Substitutions in a minibinder against an ESAT-6-like protein

The target is an ESAT-6-like protein from Microbacterium, possibly a single domain of it.

Target sequence: MGVAVEVDFDQMQTMIDVLLAALSDLHGAGASLSRESQLLLGGWDGEAADAYAGRHASWQTAHGYAADELTSAITSLKRALARYQDAEATILDLVV

Starting minibinder: SKTIESFIEKLEEIEDDDDLSYDEKEEKLKEVLKELKEFKEEEEKKAEKSGKPESKAYVRRLGALVNIFKPIITLPAARGLIENVRIKFGDALN

This is the structural model for those sequences.
């Protein structure tokens, strides 16, 4: 792997930071969604309330899948960045 | 007609529309949220004038619904970011 891969380390780090913020938002979203859904359902019954409860469960599941995907993407980018940085360090050590 | 149920239906229609990109879903949900906030303001004025307990309870439920939109919008926003990472850094993720 050559240093001339034209990887912009700053762009990779910026994306990692953006994804970390999104993951934090998504975790907070799950907790907030649960709290507010309980308030919305309070005093509400019937078919519409039952349908909403089902939709809420579906949203929690979808939040879980999205959080897993974000975590995987973050881990993969961090691993790739570390590999590129190690390759650069190896080349610099050879030159010295 | 603007009711809690109608706003939930709009939310579900946007989420279930497979022809919309994640960015389009996020944008449309923000538009519905704006409409909902305006509706809540109107209902707050009615509740203040009437003073009725049921009107105040309805406004509290509208508040909960407003607060539900942010976590729901976060989902397509996160999925859109994941797609962008795969496009920009696809082979690096393998």
């Amino acid at each position: 792997m050559g240093v001339a891969v034209e990887v912009d380390f700053d762009q990779m780090q910026t994306m990692i930071d953006v994804l970390l913020a999104a993951l934090s938002d998504l975790h907070g979203a799950g907790a907030s969604l649960s709290r507010e859904s309980q308030l919305l359902l309070g005093g509400w019954d019937g078919e519409a309330a039952d349908a909403y409860a089902g939709r809420h469960a579906s949203w929690q599941t979808a939040h879980g899948y999205a959080a897993d995907e974000l975590t995987s993407a973050i881990t993969s980018l961090k691993r790739a960045l570390a590999r590129y940085q190690d390759a650069e360090a190896t080349i610099l050590d050879l030159v010295v | 007609s603007k009711t809690i149920e109608s706003f939930i239906e709009k939310l579900e229609e946007i989420e279930d529309d497979d022809d919309l990109s994640y960015d389009e879903k996020e944008e449309k949900l923000k538009e519905v949220l704006k409409e909902l906030k305006e509706f809540k303001e109107e209902e707050e004025k009615k509740a203040e004038k009437s003073g009725k307990p049921e009107s105040k309870a309805y406004v509290r439920r509208l508040g909960a619904l407003v607060n539900i939109f942010k976590p729901i919008i976060t989902l397509p926003a996160a999925r859109g970011l994941i797609e962008n990472v795969r496009i920009k850094f696809g082979d690096a993720l393998n």

All structures and effects on binding described here are computer predictions, not measurements.

What happens if we begin with A64H/F89Y? Both positions lie in the binder's third helix, where Ala64 rests against the target's Leu39 and Leu40, and Phe89 against its Met12, Met15 and Leu77. The pair is predicted to improve binding and becomes the reference, the best design so far. His64 keeps the leucine contacts and adds a hydrogen bond to the target's Glu36, while Tyr89 packs much as phenylalanine did. The binder's Arg61 also gains a hydrogen bond to the target's Gly42 backbone. Added polar bonding without lost packing may explain the result, though neither substitution can be credited alone.

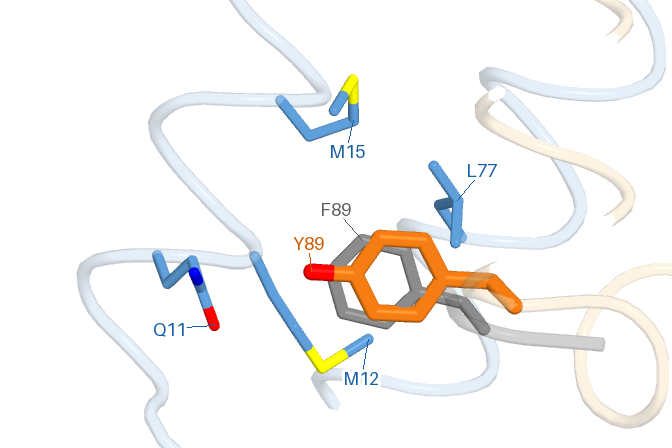
F89Y beside the target's Gln11, Met12, Met15 and Leu77, with the old side chain in gray, the new one in orange and target residues in blue. Each close-up shows one of several predicted models, with close polar atoms joined by dashes; the discussion ignores those that don't recur across predictions.

What about K88N, where the binder's lysine only grazes the target's Gln11? Predicted binding is essentially unchanged, and the reference stays. Asn88 has no lasting contact with the target, but there was probably little to lose.

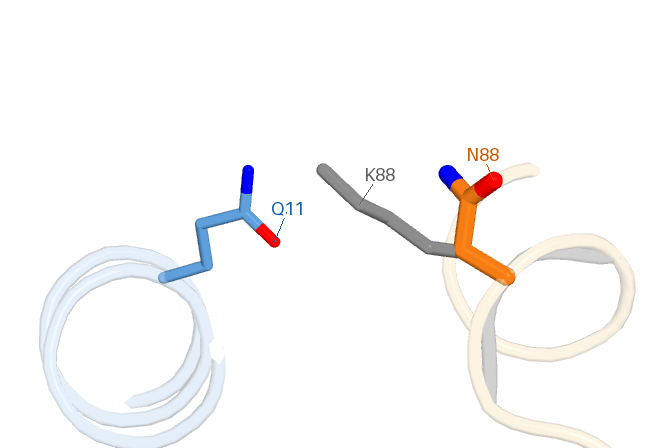
K88N near the target's Gln11.

How does L75F fare in the middle of the third helix, where leucine lies against the target's Ala62 and His63? It is predicted to impair binding and is dropped. Phe75 reaches the target's Leu26, Leu33, Trp59 and His63, but it leaves Ala62, and the binder's Thr74 comes off the target's Leu26. The bulky ring may disturb the fit of its neighbours. Touching more residues need not mean fitting better.

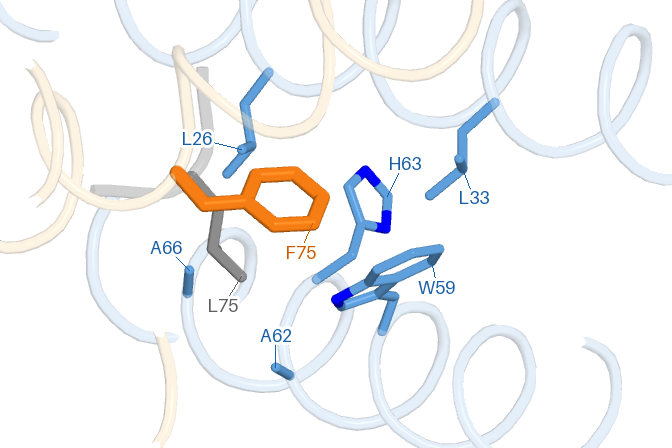
L75F among the target's Leu26, Leu33, Trp59, Ala62, His63 and Ala66.

Suppose the step is K88R/Y89K. The binder's Lys88 skims the target's Gln11, and Tyr89 sits on its Met12, Met15 and Leu77. What follows? The combination is expected to hurt, so the reference holds. Arg88 merely brushes the target's Met15, and Lys89 its Ser76. The likely cost is the removal of an aromatic ring from a hydrophobic patch, although this step cannot separate the two substitutions.

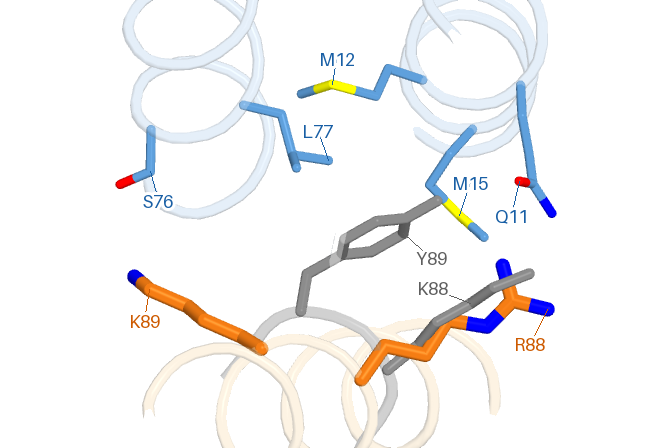
Y89K and K88R with the target's Gln11, Met12, Met15, Ser76 and Leu77.

What does R79K do to a binder position in light contact with the target's Ala62, Tyr65, Ala66 and Glu69? It is predicted to be tolerated, with no gain that would replace the reference. Lys79 retains only a faint touch on Ala66, suggesting that the arginine's glancing contacts contribute little.

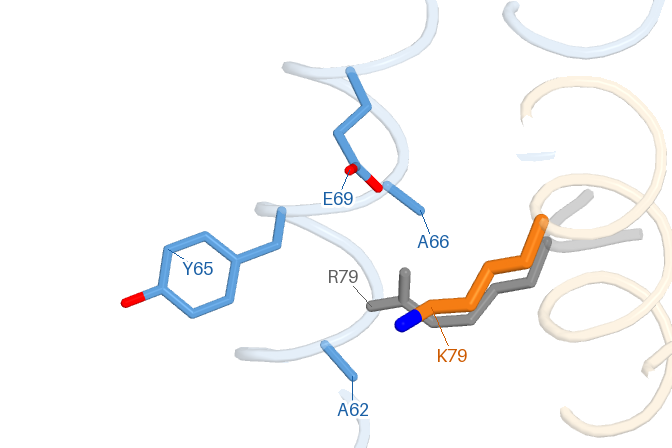
R79K beside the target's Ala62, Tyr65, Ala66 and Glu69.

Now consider R61Q. The binder's Arg61 packs against the target's Leu40 and Trp44 and hydrogen-bonds to the backbone of Leu40 and Gly42. Which way does the prediction go? It hardly moves, and arginine stays. Gln61 still leans on Leu40 and bonds to the backbone of Gly43 in the target's loop, while the binder's Lys88 picks up a hydrogen bond to the target's Gln11. Glutamine is also a fairly long hydrogen-bond donor, so it may do a similar job.

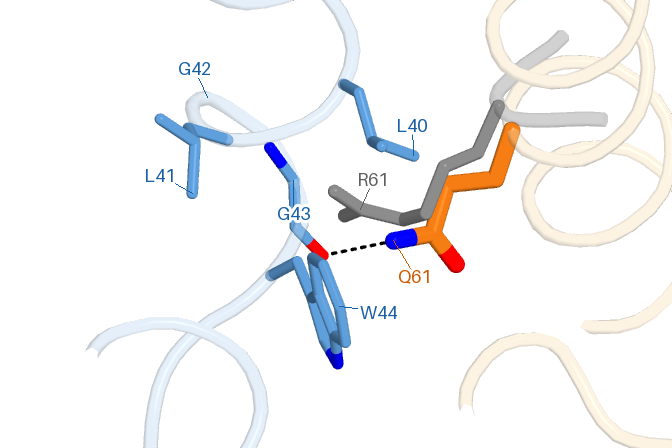
R61Q with the target's Leu40, Leu41, Gly42, Gly43 and Trp44.

And Y89K on its own, replacing the ring that covers the target's Met12, Met15 and Leu77? This substitution is predicted to be damaging and is set aside. Once again Lys89 does no more than graze the target's Ser76. So it could account for the earlier K88R/Y89K result without any help from position 88. A flexible, charged side chain appears to be a poor cover for this nonpolar patch.

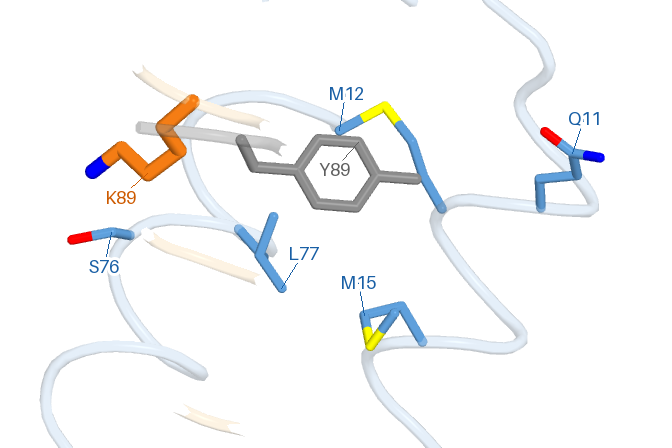
Y89K with the target's Gln11, Met12, Met15, Ser76 and Leu77.

What should we expect of V85P, in the third helix where valine meets the target's Met15 and Leu19? It is predicted to impair binding, and valine remains. Pro85 touches the same residues, and the binder's Arg79 even settles onto the target's Ala66, so the contacts do not explain the loss. Proline lacks the backbone NH used in helical hydrogen bonding and may strain this stretch.

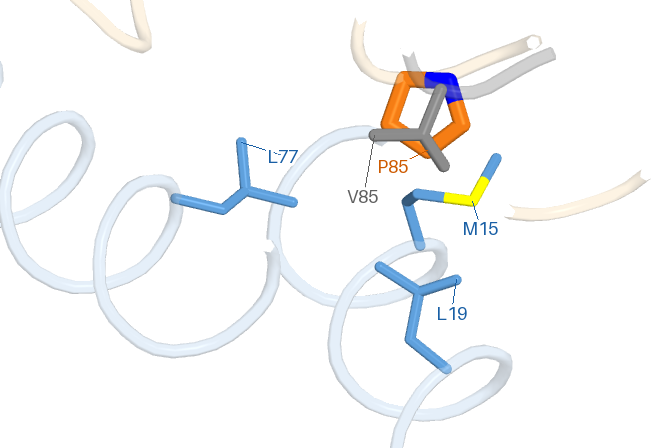
V85P against the target's Met15, Leu19 and Leu77.

The binder's Arg86 forms a salt bridge with the target's Glu69. What comes of reversing its charge with R86E? The reversal is predicted to be tolerated, leaving the reference in place. Glu86 makes no persistent target contact, and the binder's Thr74 loses its packing on the target's Leu26. Water competes well for exposed charges, which may be why this bridge seems dispensable.

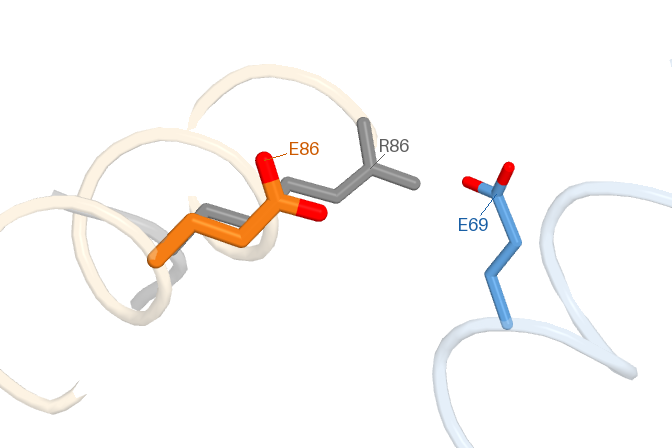
R86E opposite the target's Glu69.

Where does L65P/L93R take us? The binder's Leu65, within the third helix, contacts the target's Leu40, and Leu93, near the end of that helix, contacts the target's Ser76 and Leu77. This step is predicted to impair binding severely and is discarded. The complex cannot be modelled with confidence, so there are no new contacts to interpret. Proline might disrupt the helix, arginine might be unsuited to lying against a leucine, or both.

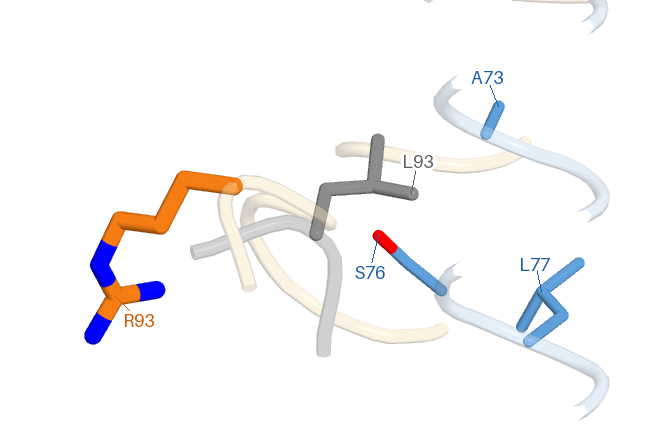
L93R with the target's Ala73, Ser76 and Leu77.

What of I4S/L81F? Ile4, in the binder's first helix, lies on the target's Trp44, while Leu81, in the third, lies on its Val18 and Leu19. Together the substitutions are expected to hurt, and neither is kept. Ser4 has no steady hold on the target, and Phe81 keeps Val18 but trades Leu19 for Ala22. The binder's Arg61 loses its bonds to the backbone of the target's Leu40 and Gly42, although Lys88 gains one to the target's Gln11. Lost cover on the tryptophan and an oversized ring at position 81 are both plausible causes.

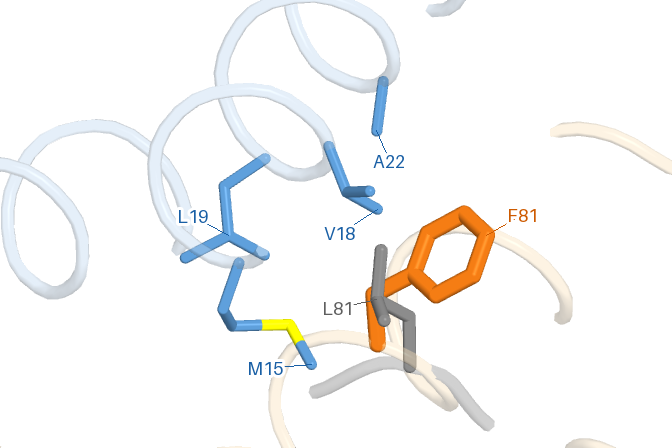
L81F beside the target's Met15, Val18, Leu19 and Ala22.

Take L11V/P71S next. The binder's Leu11, in the first helix, packs against the target's Trp59, and Pro71, in the third, against its Ala29 and Leu33. What is the effect? The pair is predicted to be advantageous and becomes the new reference. Val11 only just reaches Trp59, but Ser71 keeps the proline's packing partners and adds a hydrogen bond to the Ala29 backbone. The binder's Thr74 and Lys88 gain hydrogen bonds to the target's His63 and Gln11, respectively. Meanwhile, binder Ile8 leaves target Trp44, binder Thr74 leaves target Leu26, and binder Arg61 loses its bond to the target's Leu40 backbone. Replacing a helical proline with a small hydrogen-bonding residue is an appealing explanation, but its share cannot be separated from that of L11V.

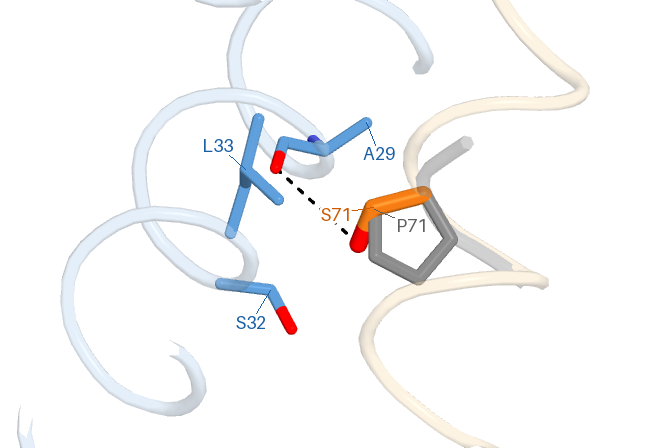
P71S against the target's Ala29, Ser32 and Leu33.

How does E15S/I72V compare? The binder's Glu15 forms a salt bridge with the target's Arg55 and both packs against and hydrogen-bonds to its Trp59, which the binder's Ile72 also touches. Predicted binding stays about level, so the reference is retained. Ser15 makes only marginal contact with Trp59, and Val72 stays on the ring. The binder's Val11 moves onto that tryptophan as Ile68 comes off it, and Arg61 regains its bond to the target's Leu40 backbone. These shifts may offset the losses.

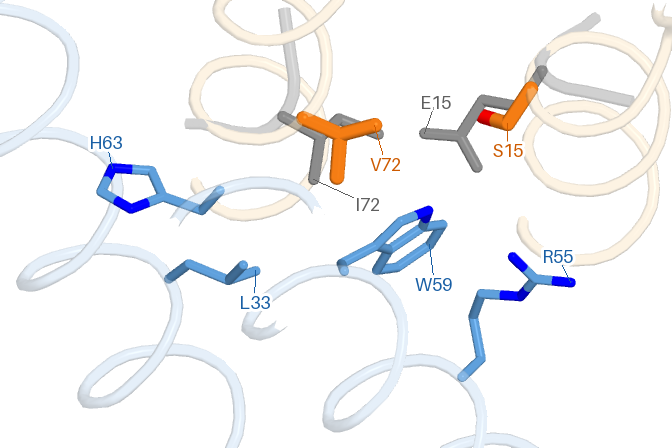
I72V and E15S with the target's Leu33, Arg55, Trp59 and His63.

What happens with A78R/Y89E, when the binder's Ala78 sits against the target's Leu26 and Tyr89 against its Met12, Met15 and Leu77? The step is predicted to be damaging and is not carried forward. Arg78 exchanges Leu26 for packing on the target's Ala22 and a salt bridge with its Asp25, while Glu89 scarcely reaches the target's Ser76 and Leu77. The binder's Thr74 and Lys88 lose their hydrogen bonds to the target, though its Arg61 and Leu81 gain contacts with the target's Leu40 backbone and Leu19, respectively. The result fits the idea that position 89 is no place for a charge, but A78R may contribute too.

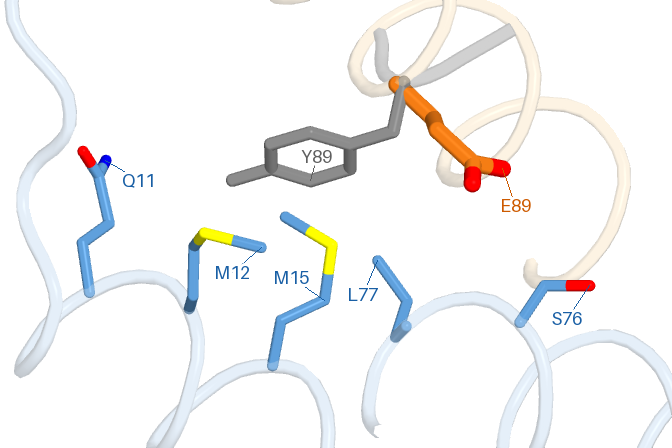
Y89E with the target's Gln11, Met12, Met15, Ser76 and Leu77.

What does I87K do at a third-helix position with no regular target contact? It is predicted to be neutral, and the reference stands. Lys87 does not engage the target either, so the added charge probably just meets solvent.

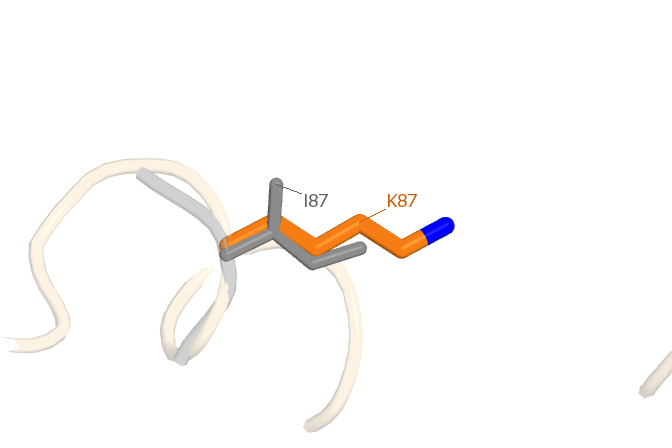
I87K, with no target residue near enough to be drawn.

And P76V, at another third-helix position with no regular target contact? This substitution is expected to help and joins the reference. Val76 itself stays clear of the target. However, the binder's Thr74 now packs against the target's Asp25 and Leu26, giving up its hydrogen bond to His63, and the binder's Val11 closes onto the target's Trp59. The effect seems indirect: removing the proline may let the helix seat its other side chains better.

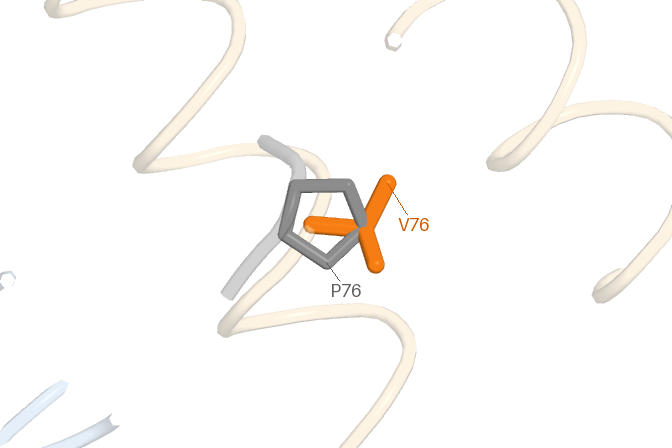
P76V, with no target residue close enough to appear.

What about R86N, which replaces the binder arginine paired with the target's Glu69? The prediction shows no real change, so the reference keeps arginine. Asn86 finds no stable partner on the target. As with R86E, the salt bridge appears to matter little.

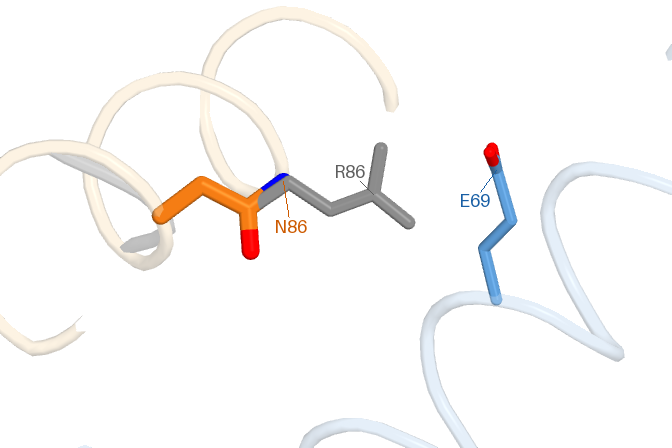
R86N opposite the target's Glu69.

The best design overall carries L11V/A64H/P71S/P76V/F89Y. It has a confidently modelled interface and is predicted to bind far better than the starting minibinder.

Final sequence: SKTIESFIEKVEEIEDDDDLSYDEKEEKLKEVLKELKEFKEEEEKKAEKSGKPESKAYVRRLGHLVNIFKSIITLVAARGLIENVRIKYGDALN

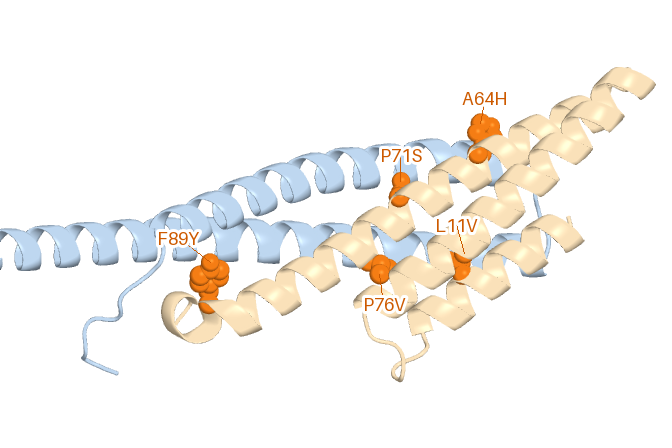
The whole final complex, with the target in pale blue, the binder in pale orange and the side chains that differ from the start as orange spheres.

So what does this target want from a binder? The predictions favor a long helix laying well-fitted, mostly nonpolar side chains along the target's helices. The clearest case is binder position 89, where an aromatic ring covers the target's Met12, Met15 and Leu77 and every design with a charge there fares worse. Leucine is preferred to phenylalanine at position 75, against the target's Leu26, Ala62 and His63, and valine to proline at position 85, against its Met15 and Leu19. The binder's Ile68, Ile72, Ala78, Leu81, Ile82 and Leu93 complete this stripe, while Ile4, Ile8 and Val11 cover the target's Trp44, Tyr52 and Trp59, though none of these is tested alone.

Among polar residues, the favored design uses ones that both pack and hydrogen-bond: His64 with the target's Leu39, Leu40 and Glu36, and Ser71 with its Ala29 and Leu33. Each arrives with a second substitution, so its own worth is uncertain. The binder's Glu12, Glu15 and Asp16 pair with the target's Arg55, although Glu15 can be given up alongside I72V. Binder positions 61, 79, 86, 87 and 88 tolerate the polar replacements tried.

Above all, the predictions favor avoiding charge on the target's methionine patch, extra bulk at binder position 75, and proline in the binder's third helix, even at a position that does not touch the target.